Engineer: The target is ribonuclease P protein component 2 from Methanobrevibacter: MENNDFQVNNNYIPINYNLELNKRFKMKLKILPPTLRINNRYLVLDIKSESKITKDELVSAIWDGCIRFSGELETSNFNLWIMRFYDFTDKITDFSLEYNQDFYYYKAVLRCQRNFEEEVRGSIAAMYNYKGNKIAINTVGKSGTIKSAITKFIY

The starting minibinder is: PNLTPEEQKEARLMELKAKLADAKEEYKEASNDPEFSDDDKELVRLSAKKKFPLIIKLIKEVEAQ

Here is the predicted structure of the unmutated complex.
Amino acid sequence: MENNDFQVNNNYIPINYNLELNKRFKMKLKILPPTLRINNRYLVLDIKSESKITKDELVSAIWDGCIRFSGELETSNFNLWIMRFYDFTDKITDFSLEYNQDFYYYKAVLRCQRNFEEEVRGSIAAMYNYKGNKIAINTVGKSGTIKSAITKFIY
Amino acid sequence: PNLTPEEQKEARLMELKAKLADAKEEYKEASNDPEFSDDDKELVRLSAKKKFPLIIKLIKEVEAQ
């Protein structure tokens, strides 16, 4: 609770000085590839949809859901990137034939900012349709790296 | 200490402009990363098409206050 990352001895420090410090810190962190940065978190999503969806439609649905349920400002803080999209509809078993007959199934990997995982999860879980198409998005796993997310929750 | 409304506005603008700069750098890094497949890069482009207009809109809204 006592987050005083930048404490000055009652002297005003210009806001642009704080921006320059943050820029320097972020420049050092960019030595790591984007998928290994310490501030990234990866959510693995199961998607069930009434109709086929494209990459563009999935990306749009996630962004619209986050904006609708968390607002534009908080969504900007989520630092969302859709990293992977897989069509799993053809993975049908005897037990899933009734569940697959009218639906399409996908998996995705969504990157977000550390400490925002539950807010992102809640925003996308609250979605029940997109542009008149019924869609359900459930988070089935989370990881600090994209490699771990894929190995643990997709394959 | 407590910030005046003008100082809060400027701090908000700095934060949003930093978010925009970070998003541009991440987009550039992902677009040039040889470990990203064409499908991965397409998803990155699609995310950028949502991310950049949102941040720009927020900047313009603060500037208009």
């Amino acid at each position: 609770m006592e987050n005083n990352d930048f404490q000055v001895n009652n002297n005003y420090i210009p806001i642009n000085y704080n921006l320059e410090l943050n820029k320097r810190f972020k420049m050092k962190l960019k030595i790591l590839p984007p998928t290994l940065r310490i501030n990234n978190r990866y959510l693995v999503l199961d998607i069930k949809s009434e109709s086929k969806i494209t990459k563009d439609e999935l990306v749009s649905a996630i962004w619209d859901g986050c904006i609708r349920f968390s607002g534009e400002l908080e969504t900007s803080n989520f630092n969302l990137w859709i990293m992977r999209f897989y069509d799993f509809t053809d993975k049908i078993t005897d037990f899933s034939l009734e569940y697959n007959q009218d639906f399409y199934y996908y998996k995705a990997v969504l990157r977000c900012q550390r400490n925002f995982e539950e807010e992102v999860r809640g925003s996308i879980a609250a979605m029940y349709n997109y542009k008149g198409n019924k869609i359900a998005i459930n988070t089935v796993g989370k990881s600090g790296t994209i490699k771990s997310a894929i190995t643990k929750f997709i394959y | 200490p407590n910030l005046t409304p003008e100082e809060q506005k400027e701090a908000r603008l700095m934060e949003l402009k930093a978010k925009l700069a970070d998003a541009k750098e991440e987009y550039k890094e992902a677009s040039n990363d040889p470990e990203f497949s064409d499908d991965d890069k397409e998803l990155v482009r699609l995310s950028a098409k949502k991310k950049f207009p949102l941040i720009i809109k927020l900047i313009k809204e603060v500037e208009a206050q």

Analyst: All structures and outcomes here are model predictions, so experiments might show something different.

Engineer: What does K19F do in the binder's first helix?

Analyst: The mutant is expected to be a much weaker binder. Lys19 lies against the target's Ser76 and hydrogen-bonds to its Asn77. Phenylalanine cannot make that bond and probably suits this polar patch poorly, and no reliable pose emerges.

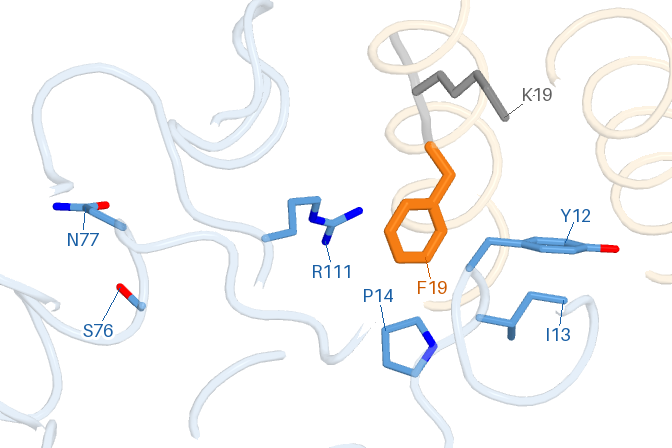
K19F near the target's Ser76 and Asn77, with the old side chain gray, the new one orange and target residues blue. Here and below, any dashes link polar atoms that lie close in one sampled model; some don't hold up in repeat predictions, and the text doesn't count them.

Engineer: What about E15D, D40Y and A48N together?

Analyst: Predicted affinity is far lower, with no dependable pose. Glu15 only grazes the target's Asn77, but Asp40 forms a salt bridge with its Arg84, and Ala48 touches its Trp81. Losing the bridge may matter, though no substitution can be singled out.

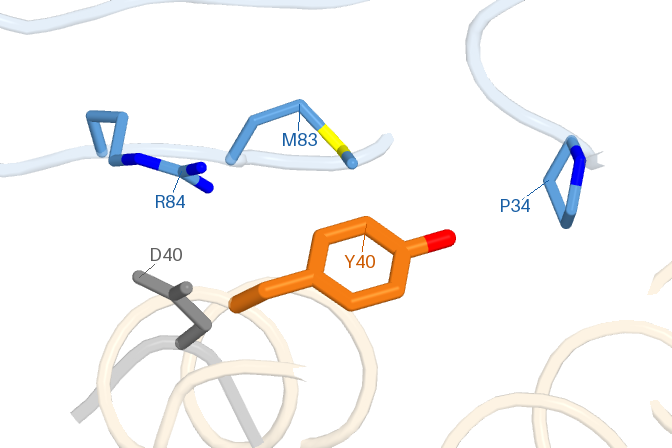
D40Y beside the target's Pro34, Met83 and Arg84.

Engineer: And A48Y, in the second helix?

Analyst: It is predicted to be tolerated, and the incumbent stays. Like alanine, tyrosine rests on the target's Trp81. The binder shifts, bringing its Ala30 and Phe36 onto that ring and its Tyr27 off, so contacts seem to be traded with little net gain.

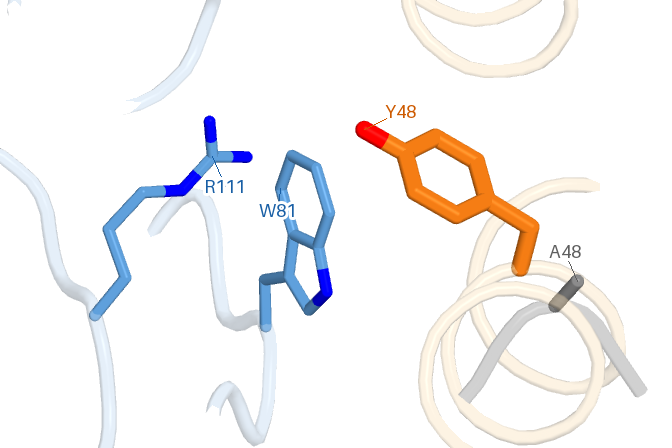
A48Y with the target's Trp81 and Arg111.

Engineer: How does K57R fare?

Analyst: The modelled interaction gets weaker. Lys57 both lies against the target's Glu72 and pairs with its charge. Arginine keeps the salt bridge but loses the packing as the pose moves, which may not fully explain the decline.

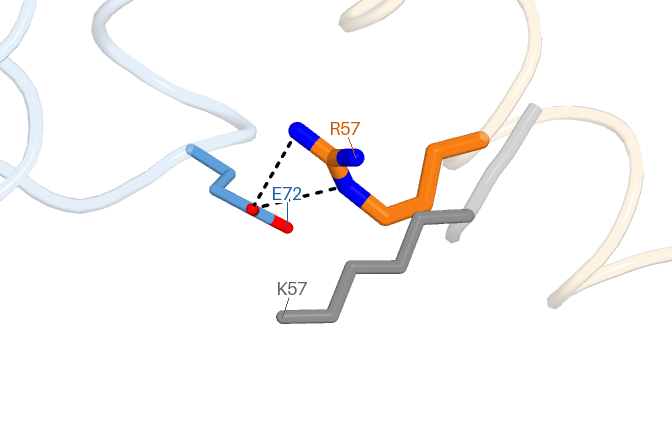
K57R next to the target's Glu72.

Engineer: What happens with F36M, in the loop between the helices?

Analyst: Predicted affinity is about the same, so it is not adopted. Phe36 touches the target's Thr35 and Met83, whereas methionine finds no lasting partner in a shifted pose. Those loop contacts appear dispensable.

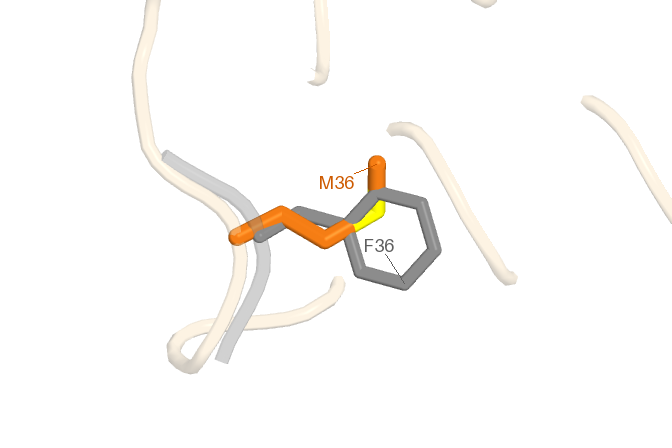
F36M, with no target residue close enough to be drawn.

Engineer: What does A48V do?

Analyst: The predicted effect is strongly negative. Alanine's contact with the target's Trp81 gives way to an uncertain pose. Size alone cannot explain it, since tyrosine is accommodated. Valine branches close to the backbone, which may strain the helix or crowd the ring.

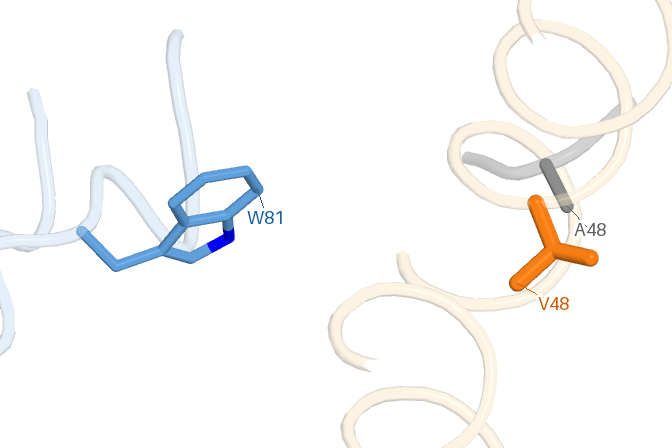
A48V beside the target's Trp81.

Engineer: And E29P?

Analyst: It is predicted to be severely damaging, leaving no credible pose. Glu29 merely brushes the target's Pro34 and Arg37, so the likelier cause is the backbone: proline lacks the amide hydrogen that helical bonding needs and may distort the first helix.

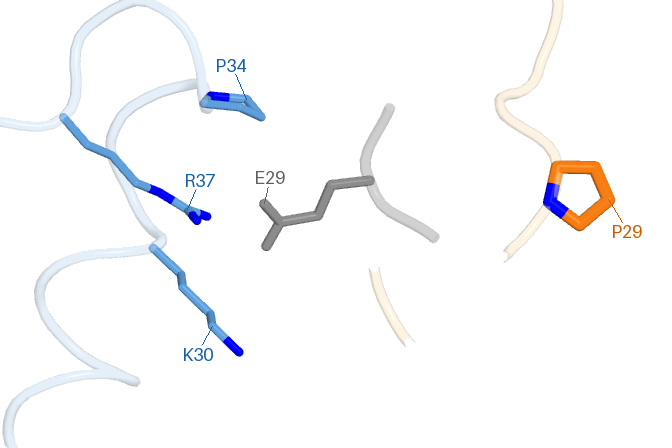
E29P near the target's Lys30, Pro34 and Arg37.

Engineer: How about E29D, L46Y and L58V?

Analyst: The modelled interaction gets much weaker, and the binder has no clear placement. Glu29 is peripheral, but Leu46 meets the target's Lys55, Asp56 and Val59, and Leu58 its Glu72 and Leu73. Reshaping both leucines could spoil the fit, though the individual effects are unknown.

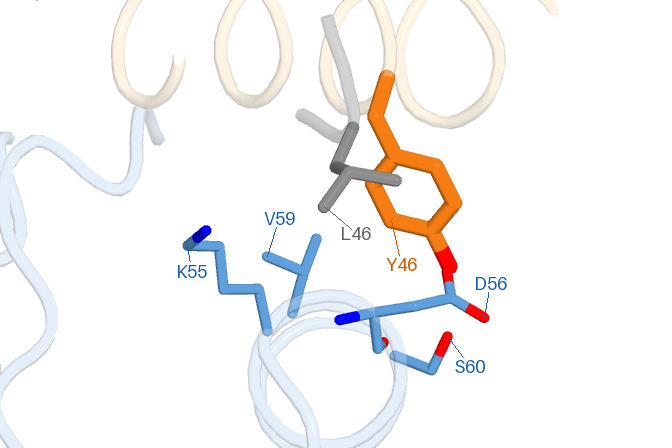
L46Y among the target's Lys55, Asp56, Val59 and Ser60.

Engineer: What comes of E26Q, K51R and K57E?

Analyst: The predicted effect is neutral, and the incumbent remains. In a shifted pose, Gln26 exchanges glutamate's salt bridges to the target's Arg37 and Arg111 for a hydrogen bond to Arg111. Arg51, like lysine, lies on the target's Trp63 and Trp81 with its positive charge near Arg111. Glu57 lets go of the target's Glu72. These salt bridges therefore look nonessential, at least in this combination.

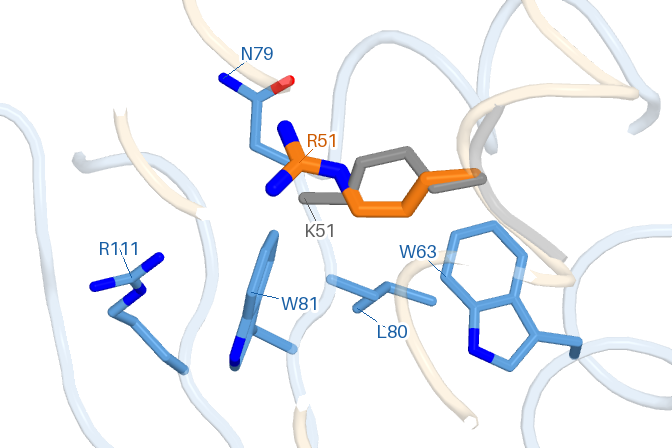
K51R with the target's Trp63, Asn79, Leu80, Trp81 and Arg111.

Engineer: And E26Q with L43D and K50Q?

Analyst: This mutant is expected to be a far weaker binder, with no convincing pose. Leu43 nestles among the target's Lys55, Ile82, Arg84 and Phe85, while Lys50 hydrogen-bonds to its Ser60 and touches its Trp63. E26Q also appears in the preceding neutral mutant, so suspicion falls on the other two, especially a charge replacing leucine.

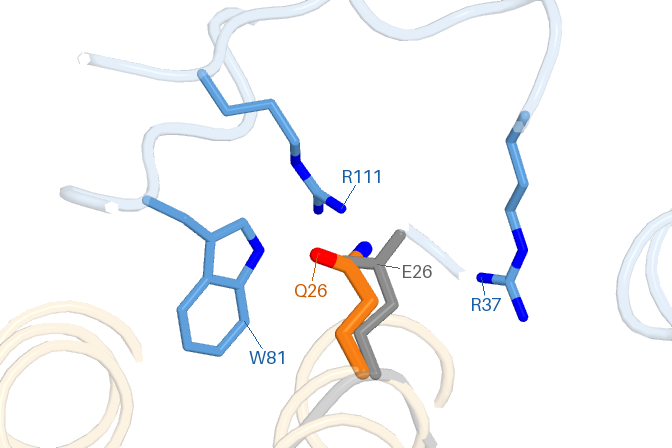
E26Q near the target's Arg37, Trp81 and Arg111.

Engineer: What about A11L, L46I and S47N?

Analyst: They are predicted to be tolerated, but are not carried forward. Position 11 stays clear of the target, Ile46 keeps leucine's partners, and Asn47 preserves serine's hydrogen bond to the backbone of the target's Ile82. As the pose shifts, the binder's Lys50 gains a salt bridge to the target's Asp64, while its Leu43 loses some packing.

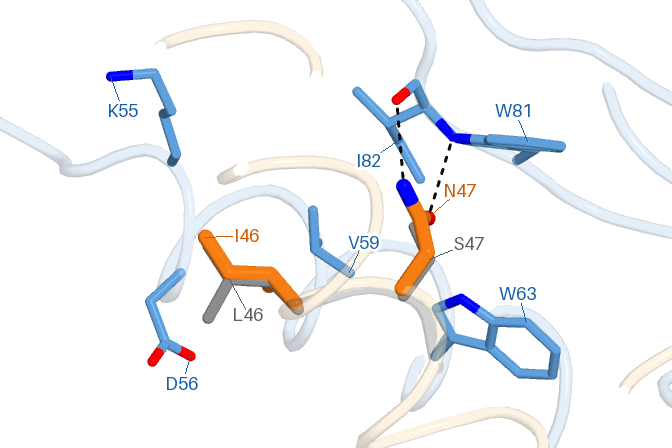
S47N and L46I with the target's Lys55, Asp56, Val59, Trp63, Trp81 and Ile82.

Engineer: What does L43E do alone?

Analyst: Predicted affinity is much lower, and the pose becomes unreliable. Although the target's Lys55 and Arg84 are positive, leucine also covers its hydrophobic Ile82 and Phe85. Burying a carboxylate there is probably costly, which also fits the L43D mutant.

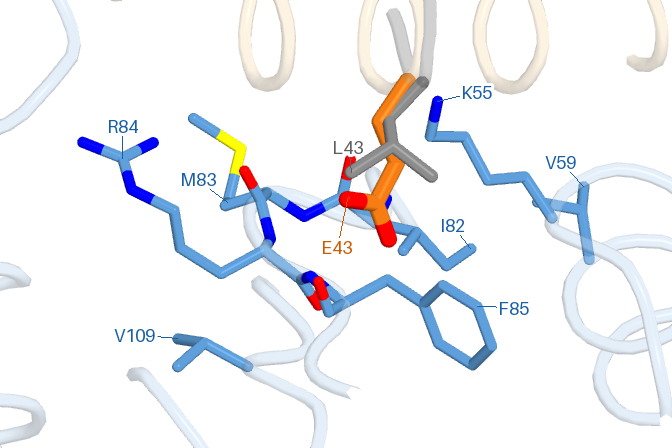
L43E among the target's Lys55, Ile82, Arg84 and Phe85.

Engineer: How do E7V, A18W and A23I fare?

Analyst: The predicted effect is heavily negative, with no trustworthy pose. Glu7 and Ala18 have no regular target partners, and Ala23 only skims the target's Trp81. Lost contacts explain little here, though the added bulk might disturb the fold or the docking.

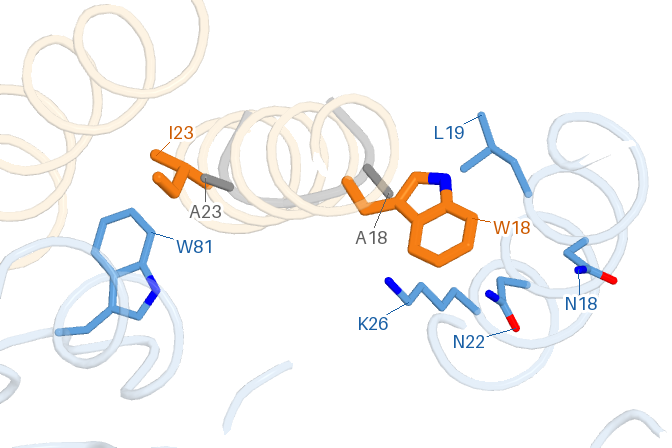
A18W and A23I near the target's Asn18, Leu19, Asn22, Lys26 and Trp81.

Engineer: And K51M?

Analyst: Predicted affinity is higher, and this mutant becomes the incumbent. Lys51 hydrogen-bonds to the backbone of the target's Leu80 but holds a positive charge near its Arg111. Methionine gives up that bond and packs against the target's Trp63, Asn79, Leu80 and Trp81. A flexible, uncharged chain probably suits the tryptophans and relieves repulsion, which arginine would not. The binder's Lys50 also gains a salt bridge to the target's Asp64, while its Leu54 leaves Trp63.

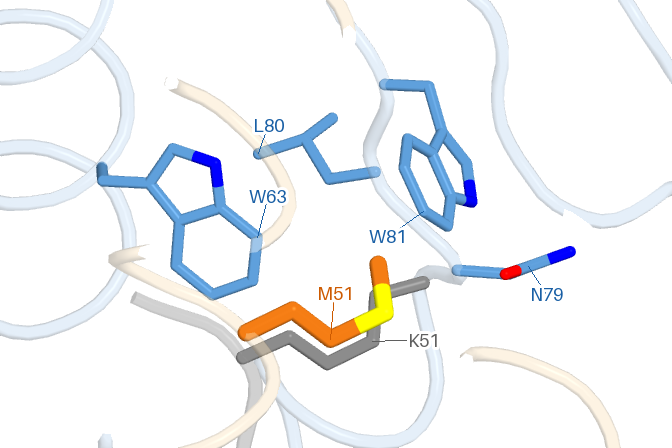
K51M with the target's Trp63, Asn79, Leu80 and Trp81.

Engineer: What does E10Q do on that background?

Analyst: The modelled interaction is essentially unchanged, so Glu10 stays. Neither side chain makes a persistent contact with the target, which may be why the charge matters little.

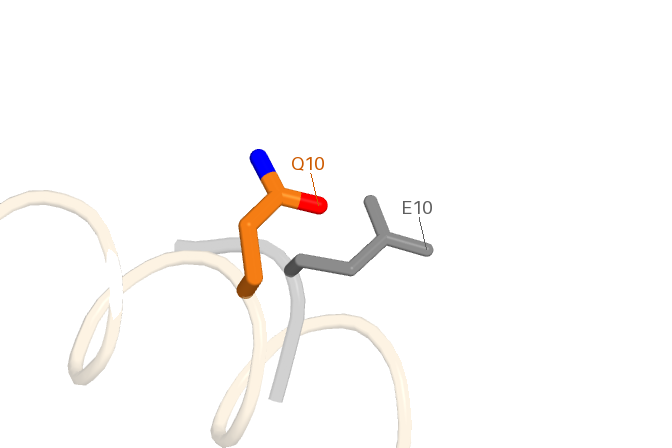
E10Q, with no target residue near enough to be drawn.

Engineer: What about M14T, K50Y and L58N?

Analyst: The mutant is expected to be a weaker binder. Position 14 has no stable contact before or after. Tyr50 reaches the target's Val59 and hydrogen-bonds to its Ser60, but loses the salt bridge to its Asp64. Asn58 trades packing on the target's Glu72 and Leu73 for a hydrogen bond to its Ser76. The new bonds apparently fail to offset the losses, though the cost cannot be apportioned.

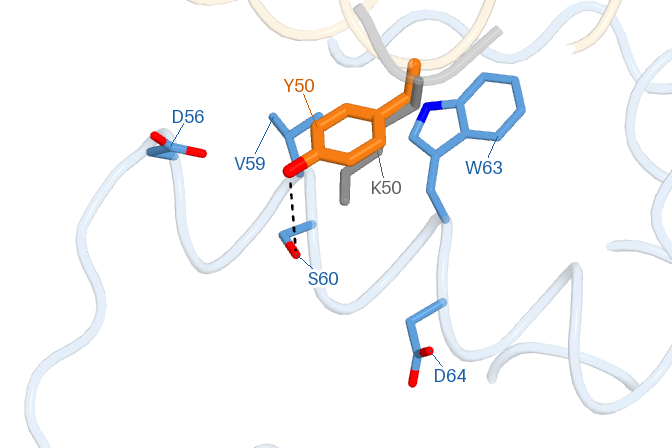
K50Y near the target's Val59, Ser60, Trp63 and Asp64.

Engineer: And A11L, Y27K and A30M?

Analyst: The set is predicted to be advantageous, and all three join K51M in the incumbent. Where Ala30 has no firm contact, methionine reaches the target's Pro34, Trp81, Met83 and Arg111. Lys27 rests on Trp81 as tyrosine does, although the binder's Glu26 no longer packs there, and Leu11 just grazes the target's Leu19. Met30 covering a largely nonpolar patch is a plausible explanation, but no mutant isolates it.

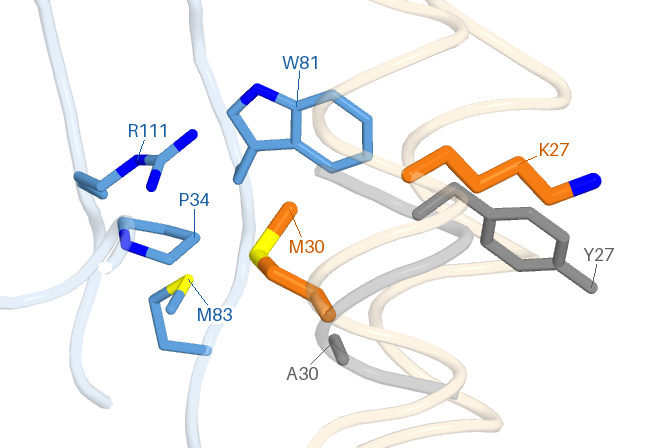
A30M and Y27K with the target's Pro34, Trp81, Met83 and Arg111.

Engineer: What happens with M30Q, S47F and L54R?

Analyst: The modelled interaction gets far weaker, and no pose is well supported. Glutamine makes Met30's position polar. Phenylalanine adds bulk and cannot repeat Ser47's hydrogen bond to the backbone of the target's Ile82. Arginine puts a charge where Leu54 meets the target's Glu72, Thr75 and Ser76. Any of these could contribute.

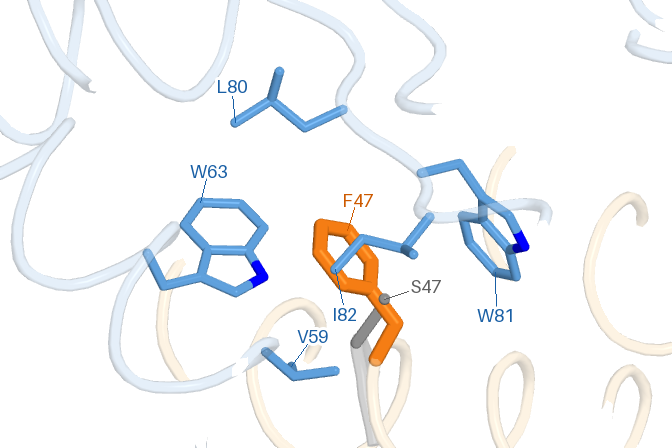
S47F among the target's Val59, Trp63, Leu80, Trp81 and Ile82.

Engineer: How about D40Y, A48Y and K50M?

Analyst: Together they are predicted to be very damaging. Tyr40 abandons the salt bridge with the target's Arg84 and touches its Met83 instead. Met50 stays on the target's Ser60 and Trp63 but cannot pair with its Asp64, while Tyr48 still meets its Trp81. The pose moves, and the binder's Lys27, Met30 and Met51 each lose a contact. Since A48Y alone is neutral in the starting design, the two lost salt bridges are the likelier cause.

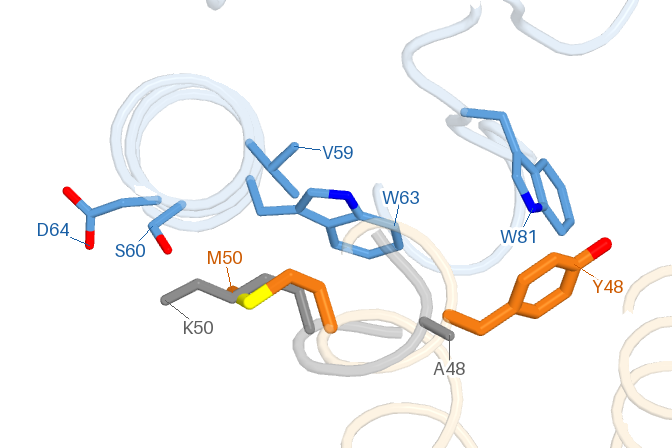
K50M and A48Y with the target's Val59, Ser60, Trp63, Asp64 and Trp81.

Engineer: Which design comes out best overall?

Analyst: The incumbent with A11L, Y27K, A30M and K51M. It is expected to be a much stronger binder than the starting design, and its modelled interface is well defined. Its sequence is: PNLTPEEQKELRLMELKAKLADAKEEKKEMSNDPEFSDDDKELVRLSAKKMFPLIIKLIKEVEAQ

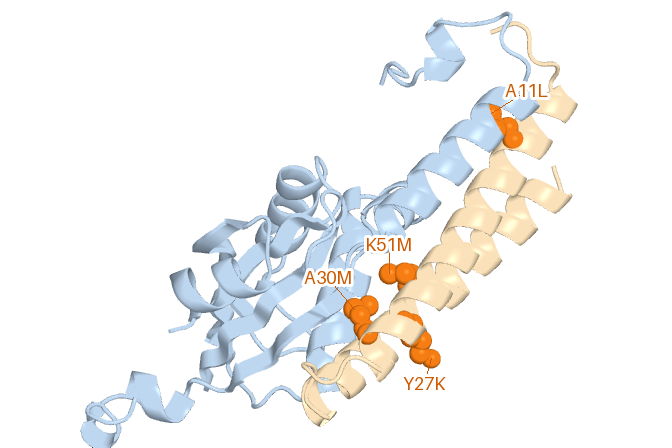
The final complex, with the target pale blue, the binder pale orange and the side chains that differ from the start as orange spheres.

Engineer: What does this target want from a binder?

Analyst: The predictions favor nonpolar packing around the target's Trp81 and Trp63, with Met51 against both and probably Met30 reaching toward Pro34 and Met83. Along the binder's second helix, they favor leucine at 43 against the target's Ile82 and Phe85, and are consistent with leucine or isoleucine at 46 and leucines at 54 and 58. Position 47 appears to suit a small polar side chain that bonds to the target's backbone.

Around that core, they favor keeping the binder's Lys19 by the target's Asn77. Asp40 paired with the target's Arg84 and Lys50 with its Asp64 also look useful, though that evidence comes from combined substitutions. The binder's positions 10 and 36 seem more forgiving.

The predictions argue against an acid at 43, phenylalanine at 19, proline at 29, valine at 48 and arginine at 57, and they prefer an uncharged chain at 51 to a positive one near the target's Arg111.